# Designing a minibinder for a NifU family protein

The target is a SUF system NifU family Fe-S cluster assembly protein from the Microgenomates group.

Target sequence: MLDRVYKDFLLDHYRNPRNNGHLKKKTHSASLYNAMCGDRIHLEILLSDDTVQDASFTGEGCVISTASASLLTSFIKNKKISELNNLTRKSMIDLVGIEVSPGRIKCLLLPYEALKKALE

Starting binder sequence: SNYNFSEEELELAERIAREVVAEAVRRGMSRREALRRLRRIARRKGFSEQYYTFIKNMVEFLLDEEEAAQ

Structure prediction before any mutation:
């Protein structure tokens, strides 16, 4: 069980997601849809000199997928593409900071999968 | 973004979600019973489907966390 402080942290990212919107300028984007729960994400990235200059997302999702997108888009700013290529599913679980059931893991990973697709 | 709720709406949604979960825990309600109660609250207060879904997602997250504590 998450303690109360960390549950409030995830709910804050759900209520007030960071980087929610569209970039004025972007170089990469992707959209993904999770048919099992209806969650969807659109991710935008501005890469310059192999460094993430900006990132944003839009979509509709549960607490976990929305908080995951908010955290991921904040985390990747100022990272080099080589650092993004080193991100794993484990990295995402650690970033979000919760253990999730098999039924919720797709929600947690949806933004990560969108990032991988955007960088292809 | 897909959600453009006022600060008052955000605060109310969280209060309702926490109250629904707290009552469900106190009374040993199933998830189905808790969500049925949330739907009744939403109908009575005239919430949009989007606002209801926003609250429901918080209720489900909080219920999942209560189950994990057992």
């Amino acid at each position: 069980m998450l303690d109360r402080v960390y549950k409030d942290f995830l709910l804050d990212h759900y209520r007030n997601p960071r980087n929610n919107g569209h970039l004025k300028k972007k170089t990469h984007s992707a959209s993904l849809y999770n048919a099992m729960c209806g969650d969807r994400i659109h991710l935008e990235i501005l890469l310059s000199d192999d460094t993430v200059q900006d990132a944003s997302f839009t979509g509709e999702g549960c607490v976990i997928s929305t908080a995951s997108a908010s955290l991921l888009t904040s985390f990747i700013k100022n990272k080099k593409i080589s650092e993004l290529n080193n991100l794993t599913r484990k990295s995402m679980i650690d970033l979000v900071g919760i253990e999730v059931s098999p039924g919720r893991i797709k929600c947690l990973l949806l933004p990560y999968e969108a990032l991988k697709k955007a960088l292809e | 973004s897909n959600y453009n709720f006022s600060e008052e709406e955000l605060e109310l949604a969280e209060r309702i979600a926490r109250e629904v979960v707290a009552e469900a825990v106190r009374r040993g309600m199933s998830r189905r019973e808790a969500l049925r109660r949330l739907r009744r609250i939403a109908r009575r207060k005239g919430f949009s489907e989007q606002y209801y879904t926003f609250i429901k997602n918080m209720v489900e997250f909080l219920l999942d966390e209560e189950e994990a504590a057992q």

Every structure and binding outcome here is a prediction from modeled complexes, and none is measured.

## Variant 1

True or false: the binder edit Asn2→Arg weakens predicted binding. False; it barely shifts. Asn2, in the binder's opening loop, hydrogen-bonds to the backbone of target Gly59, whereas arginine finds no lasting partner. That bond seems dispensable. The starting binder remains the best design so far.

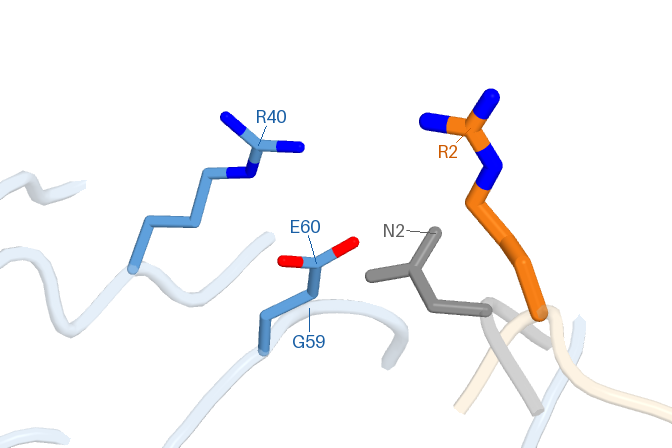
Binder Asn2→Arg with target Arg40, Gly59 and Glu60; close-ups show the old side chain in gray, the new in orange and target residues in blue. The close-ups each come from a single predicted structure, whose polar contacts are dashed; the discussion ignores those that don't recur across predictions.

## Variant 2

Could Asp64→Gln cost the binder some of its grip? Yes, the predicted grip loosens, and the edit is dropped. Asp64, in the binder's third helix, forms a salt bridge with target Arg104. Glutamine is longer and neutral, and the variant cannot be placed reliably on the target. The lost charge pairing is the likely cause.

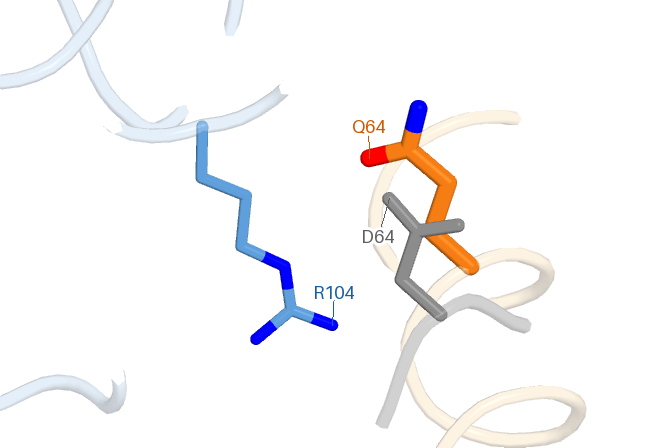
Binder Asp64→Gln with target Arg104.

## Variant 3

In what direction, if any, would Asn2→His with Val25→Lys move binding? In none; the prediction stays put, and neither edit is kept. Histidine gives up the bond to target Gly59 and only grazes that residue, Asn20 and Thr66. Position 25, in the binder's first helix, makes no lasting contact as either valine or lysine.

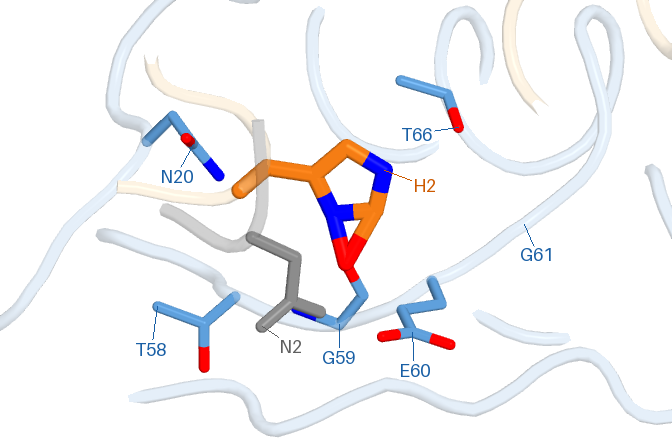
Binder Asn2→His with target Asn20, Thr58, Gly59, Glu60, Gly61 and Thr66.

## Variant 4

True or false: Glu65→Arg with Glu66→Ile makes a weaker binder. True, it is predicted to be much weaker, and is discarded. In the binder's third helix, Glu65 lies against target Leu2 and Lys7 and hydrogen-bonds to the Leu2 backbone, while Glu66 has no regular partner. The variant has no dependable placement. Arginine may repel target Lys7, though the paired edits leave the cause open.

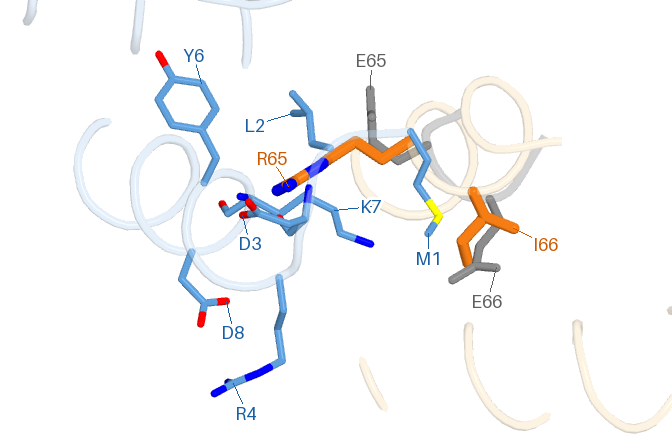
Binder Glu65→Arg and Glu66→Ile, overlaid on the earlier design's pose, with target Met1, Leu2, Asp3, Arg4, Tyr6, Lys7 and Asp8.

## Variant 5

Could Phe54→Met with Ala69→Met loosen the binder's hold? No, the modeled hold stays much as before, so we keep neither. Phe54, in the binder's third helix, rests on target Tyr14 and Arg15 and makes a backbone hydrogen bond with Tyr14. Methionine retains only the packing against Tyr14, which a flexible nonpolar chain can apparently supply. Near the binder's end, Met69 touches target Met1 just as alanine does.

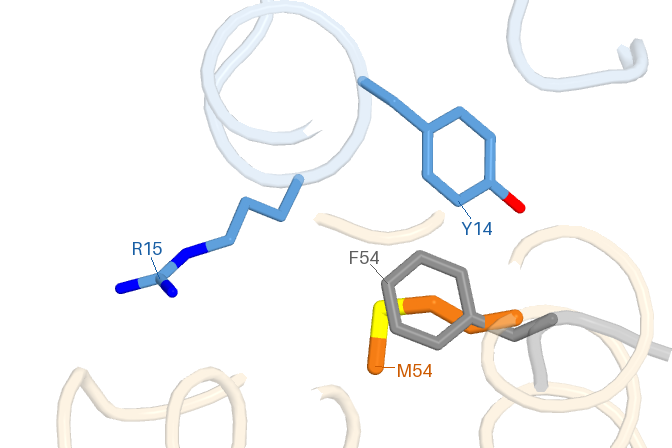
Binder Phe54→Met with target Tyr14 and Arg15.

## Variant 6

Which way, if any, would Asn2→His with Leu10→Glu shift binding? The prediction hardly moves, and both edits are left behind. Histidine again trades the bond to target Gly59 for glancing contacts. Leu10, in the binder's first helix, only brushes target Arg15 and Asn16. Glutamate settles against Arg15 but forms no salt bridge, so a nearby opposite charge does not guarantee a pairing.

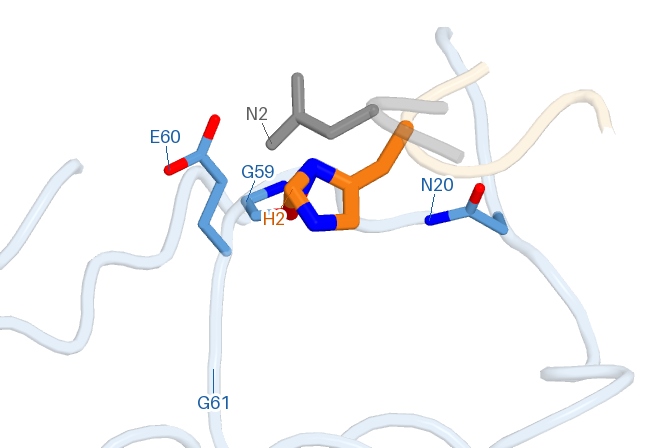
Binder Asn2→His with target Asn20, Gly59, Glu60 and Gly61.

## Variant 7

True or false: Glu14→Lys with Phe61→Asn weakens binding. True, predicted binding falls sharply, and the pair is rejected. Phe61, in the binder's third helix, fills a largely nonpolar patch formed by target Leu2, Lys7, Leu10, Leu11, Val63 and Ile64. Glu14, in the first helix, forms a salt bridge with target Arg15, although it also sits near target Asp8, a like charge. Small, polar asparagine suits the patch poorly, and lysine reverses the charge facing Arg15. Either could explain why no convincing complex emerges.

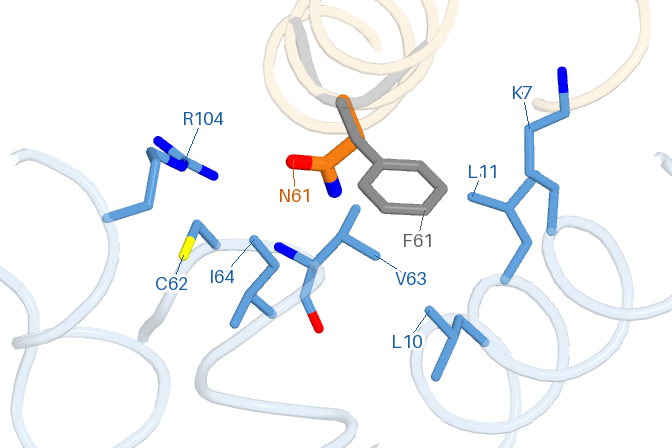
Binder Phe61→Asn, overlaid on the earlier design's pose, with target Lys7, Leu10, Leu11, Cys62, Val63, Ile64 and Arg104.

## Variant 8

Could Glu66→Leu cost the binder some grip? No, the computed grip is about the same, and the edit is not kept. Neither side chain engages the target consistently. Since this position accepts a nonpolar residue, suspicion in variant 4 leans toward binder Arg65, although isoleucine and leucine are not identical.

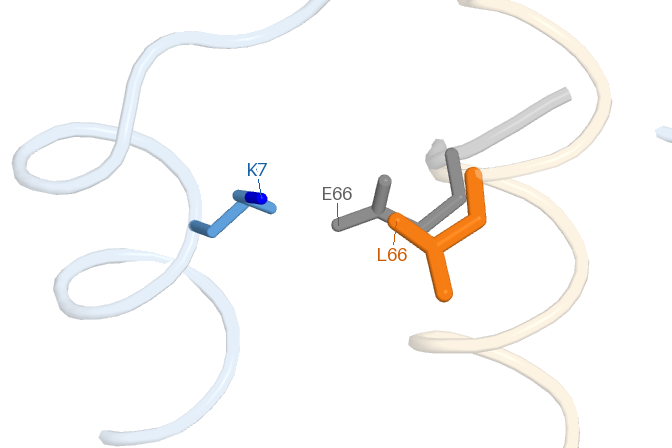
Binder Glu66→Leu with target Lys7.

## Variant 9

In what direction, if any, would Met58→Gly move binding? Steeply downward in the prediction, so methionine stays. From the binder's third helix, Met58 lies across target Leu11 and Tyr14. With glycine, the model finds no trustworthy arrangement. Removing the side chain probably leaves a gap, and glycine's flexibility may also unsettle the helix.

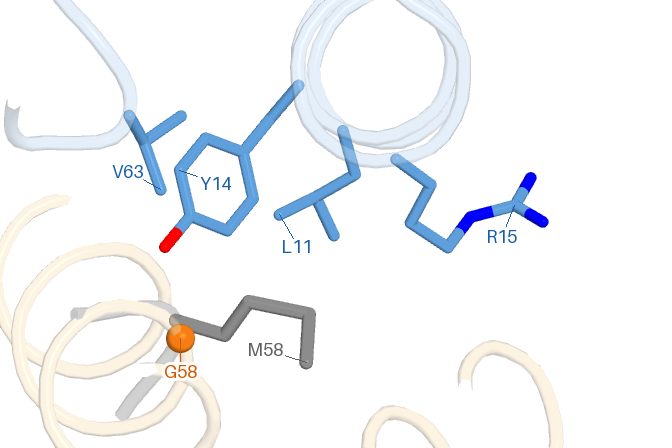
Binder Met58→Gly, overlaid on the earlier design's pose, with target Leu11, Tyr14, Arg15 and Val63.

## Variant 10

True or false: Phe54→Asn with Asp64→Asn makes a weaker binder. True, far weaker by prediction, and both edits are dropped. The first removes the ring resting on target Tyr14 and Arg15, and the second removes the charge paired with target Arg104. The binder's placement becomes uncertain. Both may matter, since neutralizing position 64 hurts in variant 2 and asparagine lacks the nonpolar bulk that methionine preserves at 54.

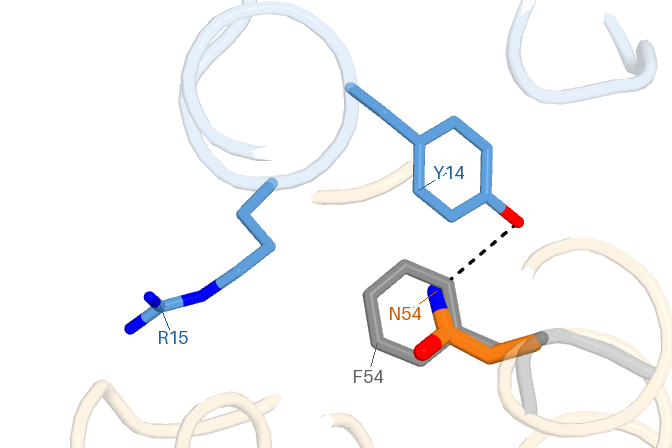
Binder Phe54→Asn with target Tyr14 and Arg15.

## Variant 11

Could Glu11→Asp with Leu62→Phe loosen the binder's hold? No, the predicted hold tightens greatly, and this becomes the best design so far. In the binder's first helix, Glu11 has no lasting partner, but the shorter aspartate forms a salt bridge with target Arg15. In the third helix, Leu62 only skims target Lys7 and Leu11, whereas the larger phenylalanine sits against Leu11.

Elsewhere, binder Leu10 settles against target Arg15, and binder Glu14 no longer crowds target Asp8. Less favorably, binder Glu65 lets go of target Leu2, and binder Arg31 nears the like-charged target Arg104. Better charge pairing and fuller packing may both contribute, but this variant cannot divide the credit.

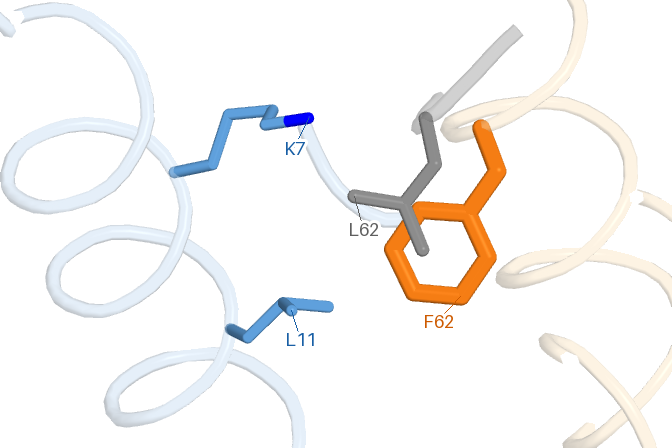
Binder Leu62→Phe with target Lys7 and Leu11.

## Variant 12

Which way, if any, would Leu10→Lys shift binding? Upward in the model, making this the best design so far, with Asp11 and Phe62 carried along. Lysine keeps leucine's contact with target Arg15 and adds hydrogen bonds to that residue's backbone and to target Asn16. A positive charge beside arginine looks unpromising, but lysine's long chain can pack while its tip reaches polar partners, which probably explains the gain. Binder Glu7 also gains a salt bridge with target Arg15, and binder Phe61 and Glu65 lie against target Leu2.

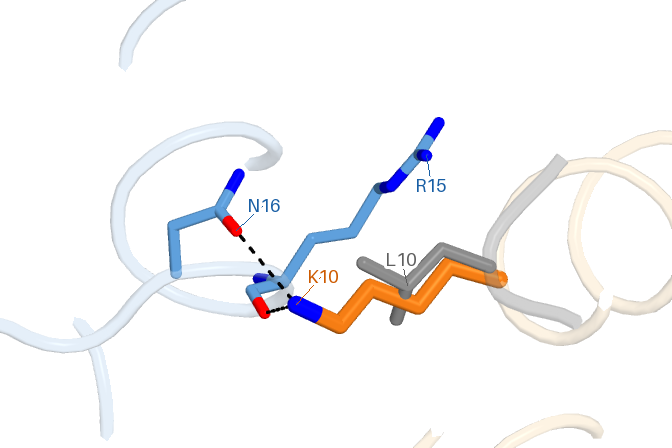
Binder Leu10→Lys with target Arg15 and Asn16.

## Variant 13

True or false: Asn57→Phe with Ala69→Leu weakens binding. True, the prediction drops a long way, and neither edit survives. Asn57, in the binder's third helix, nestles against target Tyr14 and Cys62 and hydrogen-bonds to Tyr14 and the Gly61 backbone. Ala69 touches target Met1. The variant yields no reliable complex. Phenylalanine is the likelier culprit, because its bulky ring cannot make those bonds and position 69 accepts methionine in variant 5.

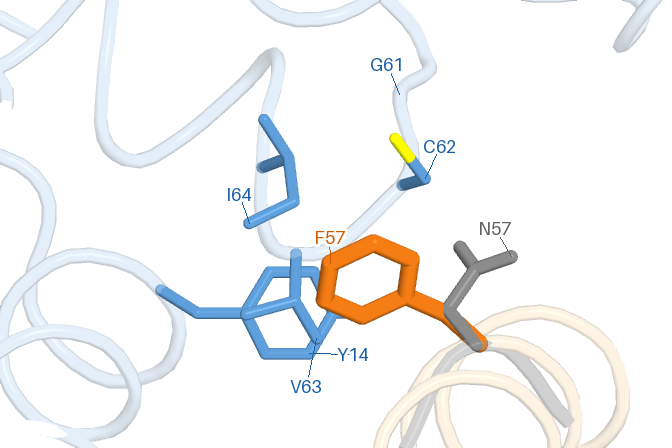
Binder Asn57→Phe, overlaid on the earlier design's pose, with target Tyr14, Gly61, Cys62, Val63 and Ile64.

## Variant 14

Could Asn2→Arg cost the best design so far some grip? No, the predicted grip is essentially unchanged, and asparagine stays. Here Asn2 touches target Asn20 and bonds to the Gly59 backbone, while arginine merely grazes Asn20. Binder Phe61 and Glu65 lose contact with target Leu2, and Glu65 gains a salt bridge with target Lys7. These changes may offset one another.

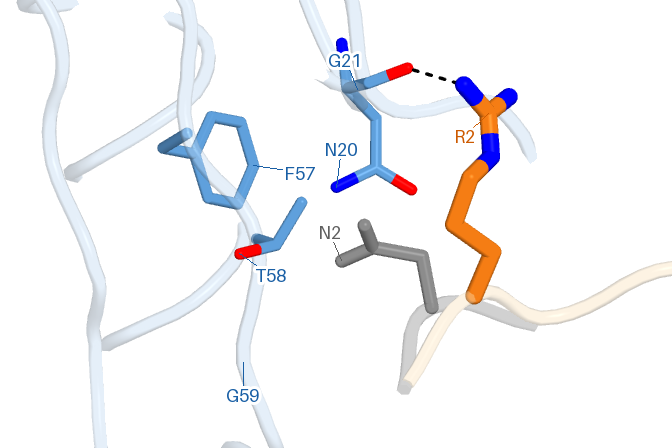
Binder Asn2→Arg with target Asn20, Gly21, Phe57, Thr58 and Gly59.

## Variant 15

In what direction, if any, would Asn2→Arg with Glu65→Gln move binding? The prediction holds roughly level, and the pair is not adopted. Arginine just brushes target Gly59. Glutamine stays against target Lys7 but loses glutamate's contacts with target Leu2. Meanwhile, binder Glu14 replaces Phe61 in touching target Leu11. Position 65 apparently can do without its negative charge.

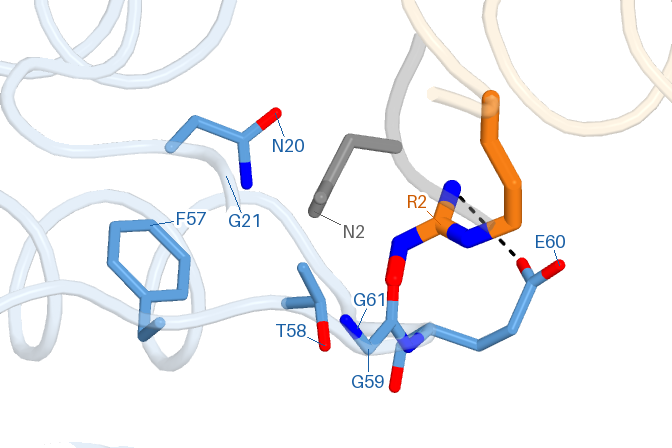
Binder Asn2→Arg with target Asn20, Gly21, Phe57, Thr58, Gly59, Glu60 and Gly61.

## Variant 16

True or false: Asp11→Ser makes a weaker binder. True, predicted binding declines, so aspartate stays. Short, neutral serine hardly reaches target Arg15, and the salt bridge disappears. Because this edit stands alone, it suggests that binder Asp11 contributes in its own right.

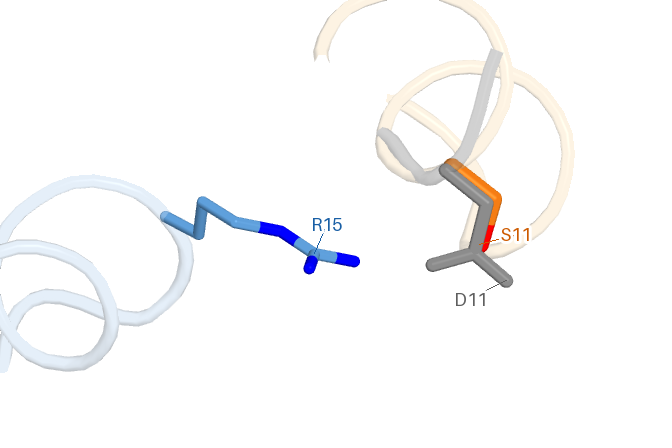
Binder Asp11→Ser with target Arg15.

## Variant 17

Could Phe54→Tyr with Phe61→Gly loosen the binder's hold? Yes, the modeled hold loosens severely, and both edits are rejected. No clear placement emerges. Tyrosine retains a ring that could rest on target Tyr14 and Arg15, whereas glycine leaves nothing to fill the patch around target Leu10, Val63 and Ile64. The missing side chain is the more plausible cause.

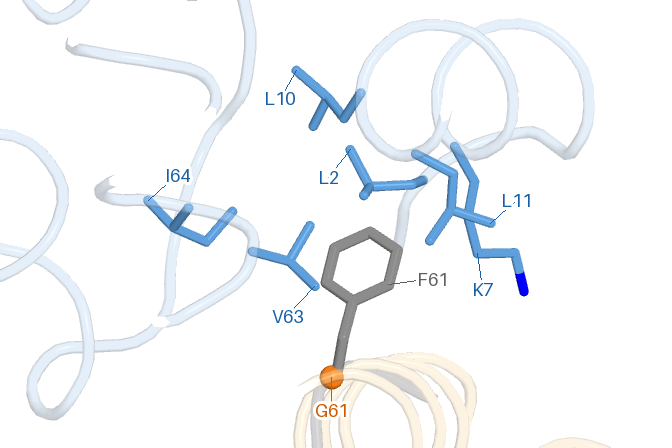
Binder Phe61→Gly, overlaid on the earlier design's pose, with target Leu2, Lys7, Leu10, Leu11, Val63 and Ile64.

## Variant 18

Which way, if any, would Lys10→Leu with Phe61→Ala shift binding? Far downward in the prediction, and the pair is discarded. Leucine cannot make lysine's hydrogen bonds to target Arg15 and Asn16, and alanine is too small to cover the target's nonpolar patch. The complex cannot be modeled with confidence. Since variant 11 fares well with binder Leu10, and alanine favors helices, lost bulk at position 61 probably does most of the harm.

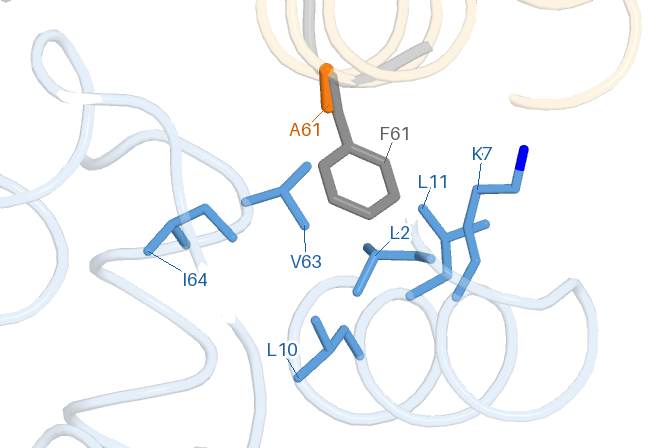
Binder Phe61→Ala, overlaid on the earlier design's pose, with target Leu2, Lys7, Leu10, Leu11, Val63 and Ile64.

## Variant 19

True or false: Asp11→Glu with Asn57→Thr weakens binding. True, the computed loss is large, and neither edit is kept. Glutamate has aspartate's charge but only grazes target Arg15, suggesting that length matters. Threonine still touches target Tyr14 and Cys62 but loses the hydrogen bonds to Tyr14 and Gly61. Binder Phe54 also loses its backbone bond with target Tyr14. Binder Ser1 gains a bond to target Asn20, and binder Arg31 moves away from target Arg104, apparently without compensating. Both edits may share the blame.

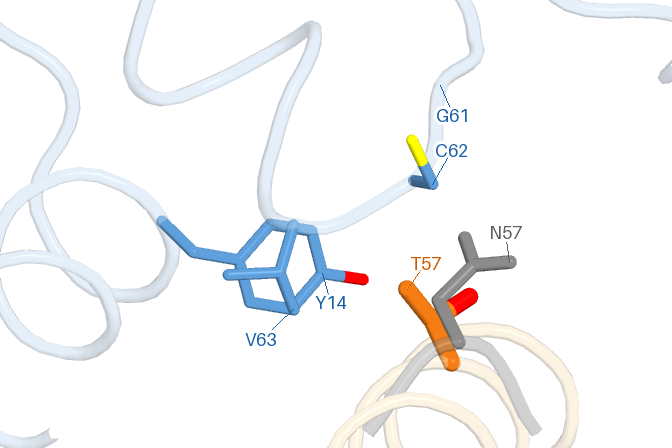
Binder Asn57→Thr with target Tyr14, Gly61, Cys62 and Val63.

## What the target wants from a binder

The best design overall is variant 12, which carries Leu10→Lys, Glu11→Asp and Leu62→Phe and is predicted to bind far better than the start.

Final binder sequence: SNYNFSEEEKDLAERIAREVVAEAVRRGMSRREALRRLRRIARRKGFSEQYYTFIKNMVEFFLDEEEAAQ

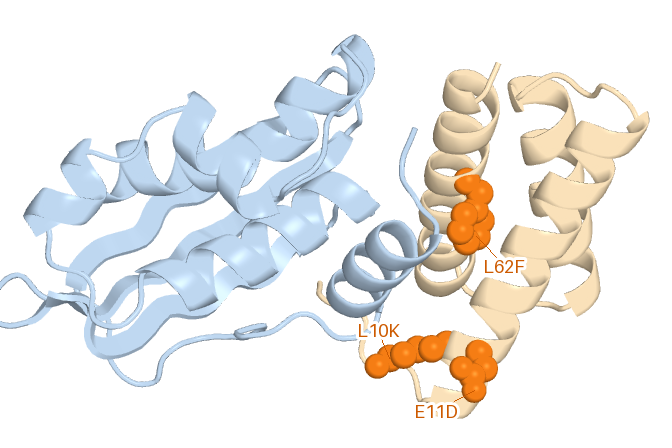
The whole final complex, with the target in pale blue, the binder in pale orange and side chains that differ from the start as orange spheres.

The predictions favor substantial nonpolar side chains along the binder's third helix. Met58 covers target Leu11 and Tyr14, Phe61 fills the neighboring patch, and Phe62 adds contact with target Lys7 and Leu11. Position 54 accepts phenylalanine or methionine against target Tyr14.

They also favor precisely placed polar groups: binder Asn57 for target Tyr14 and Gly61, Asp64 for target Arg104, and Lys10 for target Asn16 and the Arg15 backbone. Target Arg15 draws acidic partners from binder positions 7, 11 and 14, with the short aspartate preferred at 11. Binder Arg18 pairs with target Asp8, and binder Tyr3 contacts target Tyr14 and Glu60, though neither is tested.

Binder positions 2, 25 and 66 tolerate the replacements tried, with the possible exception of isoleucine at 66. The predictions argue against glycine at 58, serine at 11 and a neutral amide at 64. On the weaker evidence of paired edits, they also discourage shrinking Phe61, replacing Asn57, putting asparagine at 54, and placing a positive charge at 14 or 65.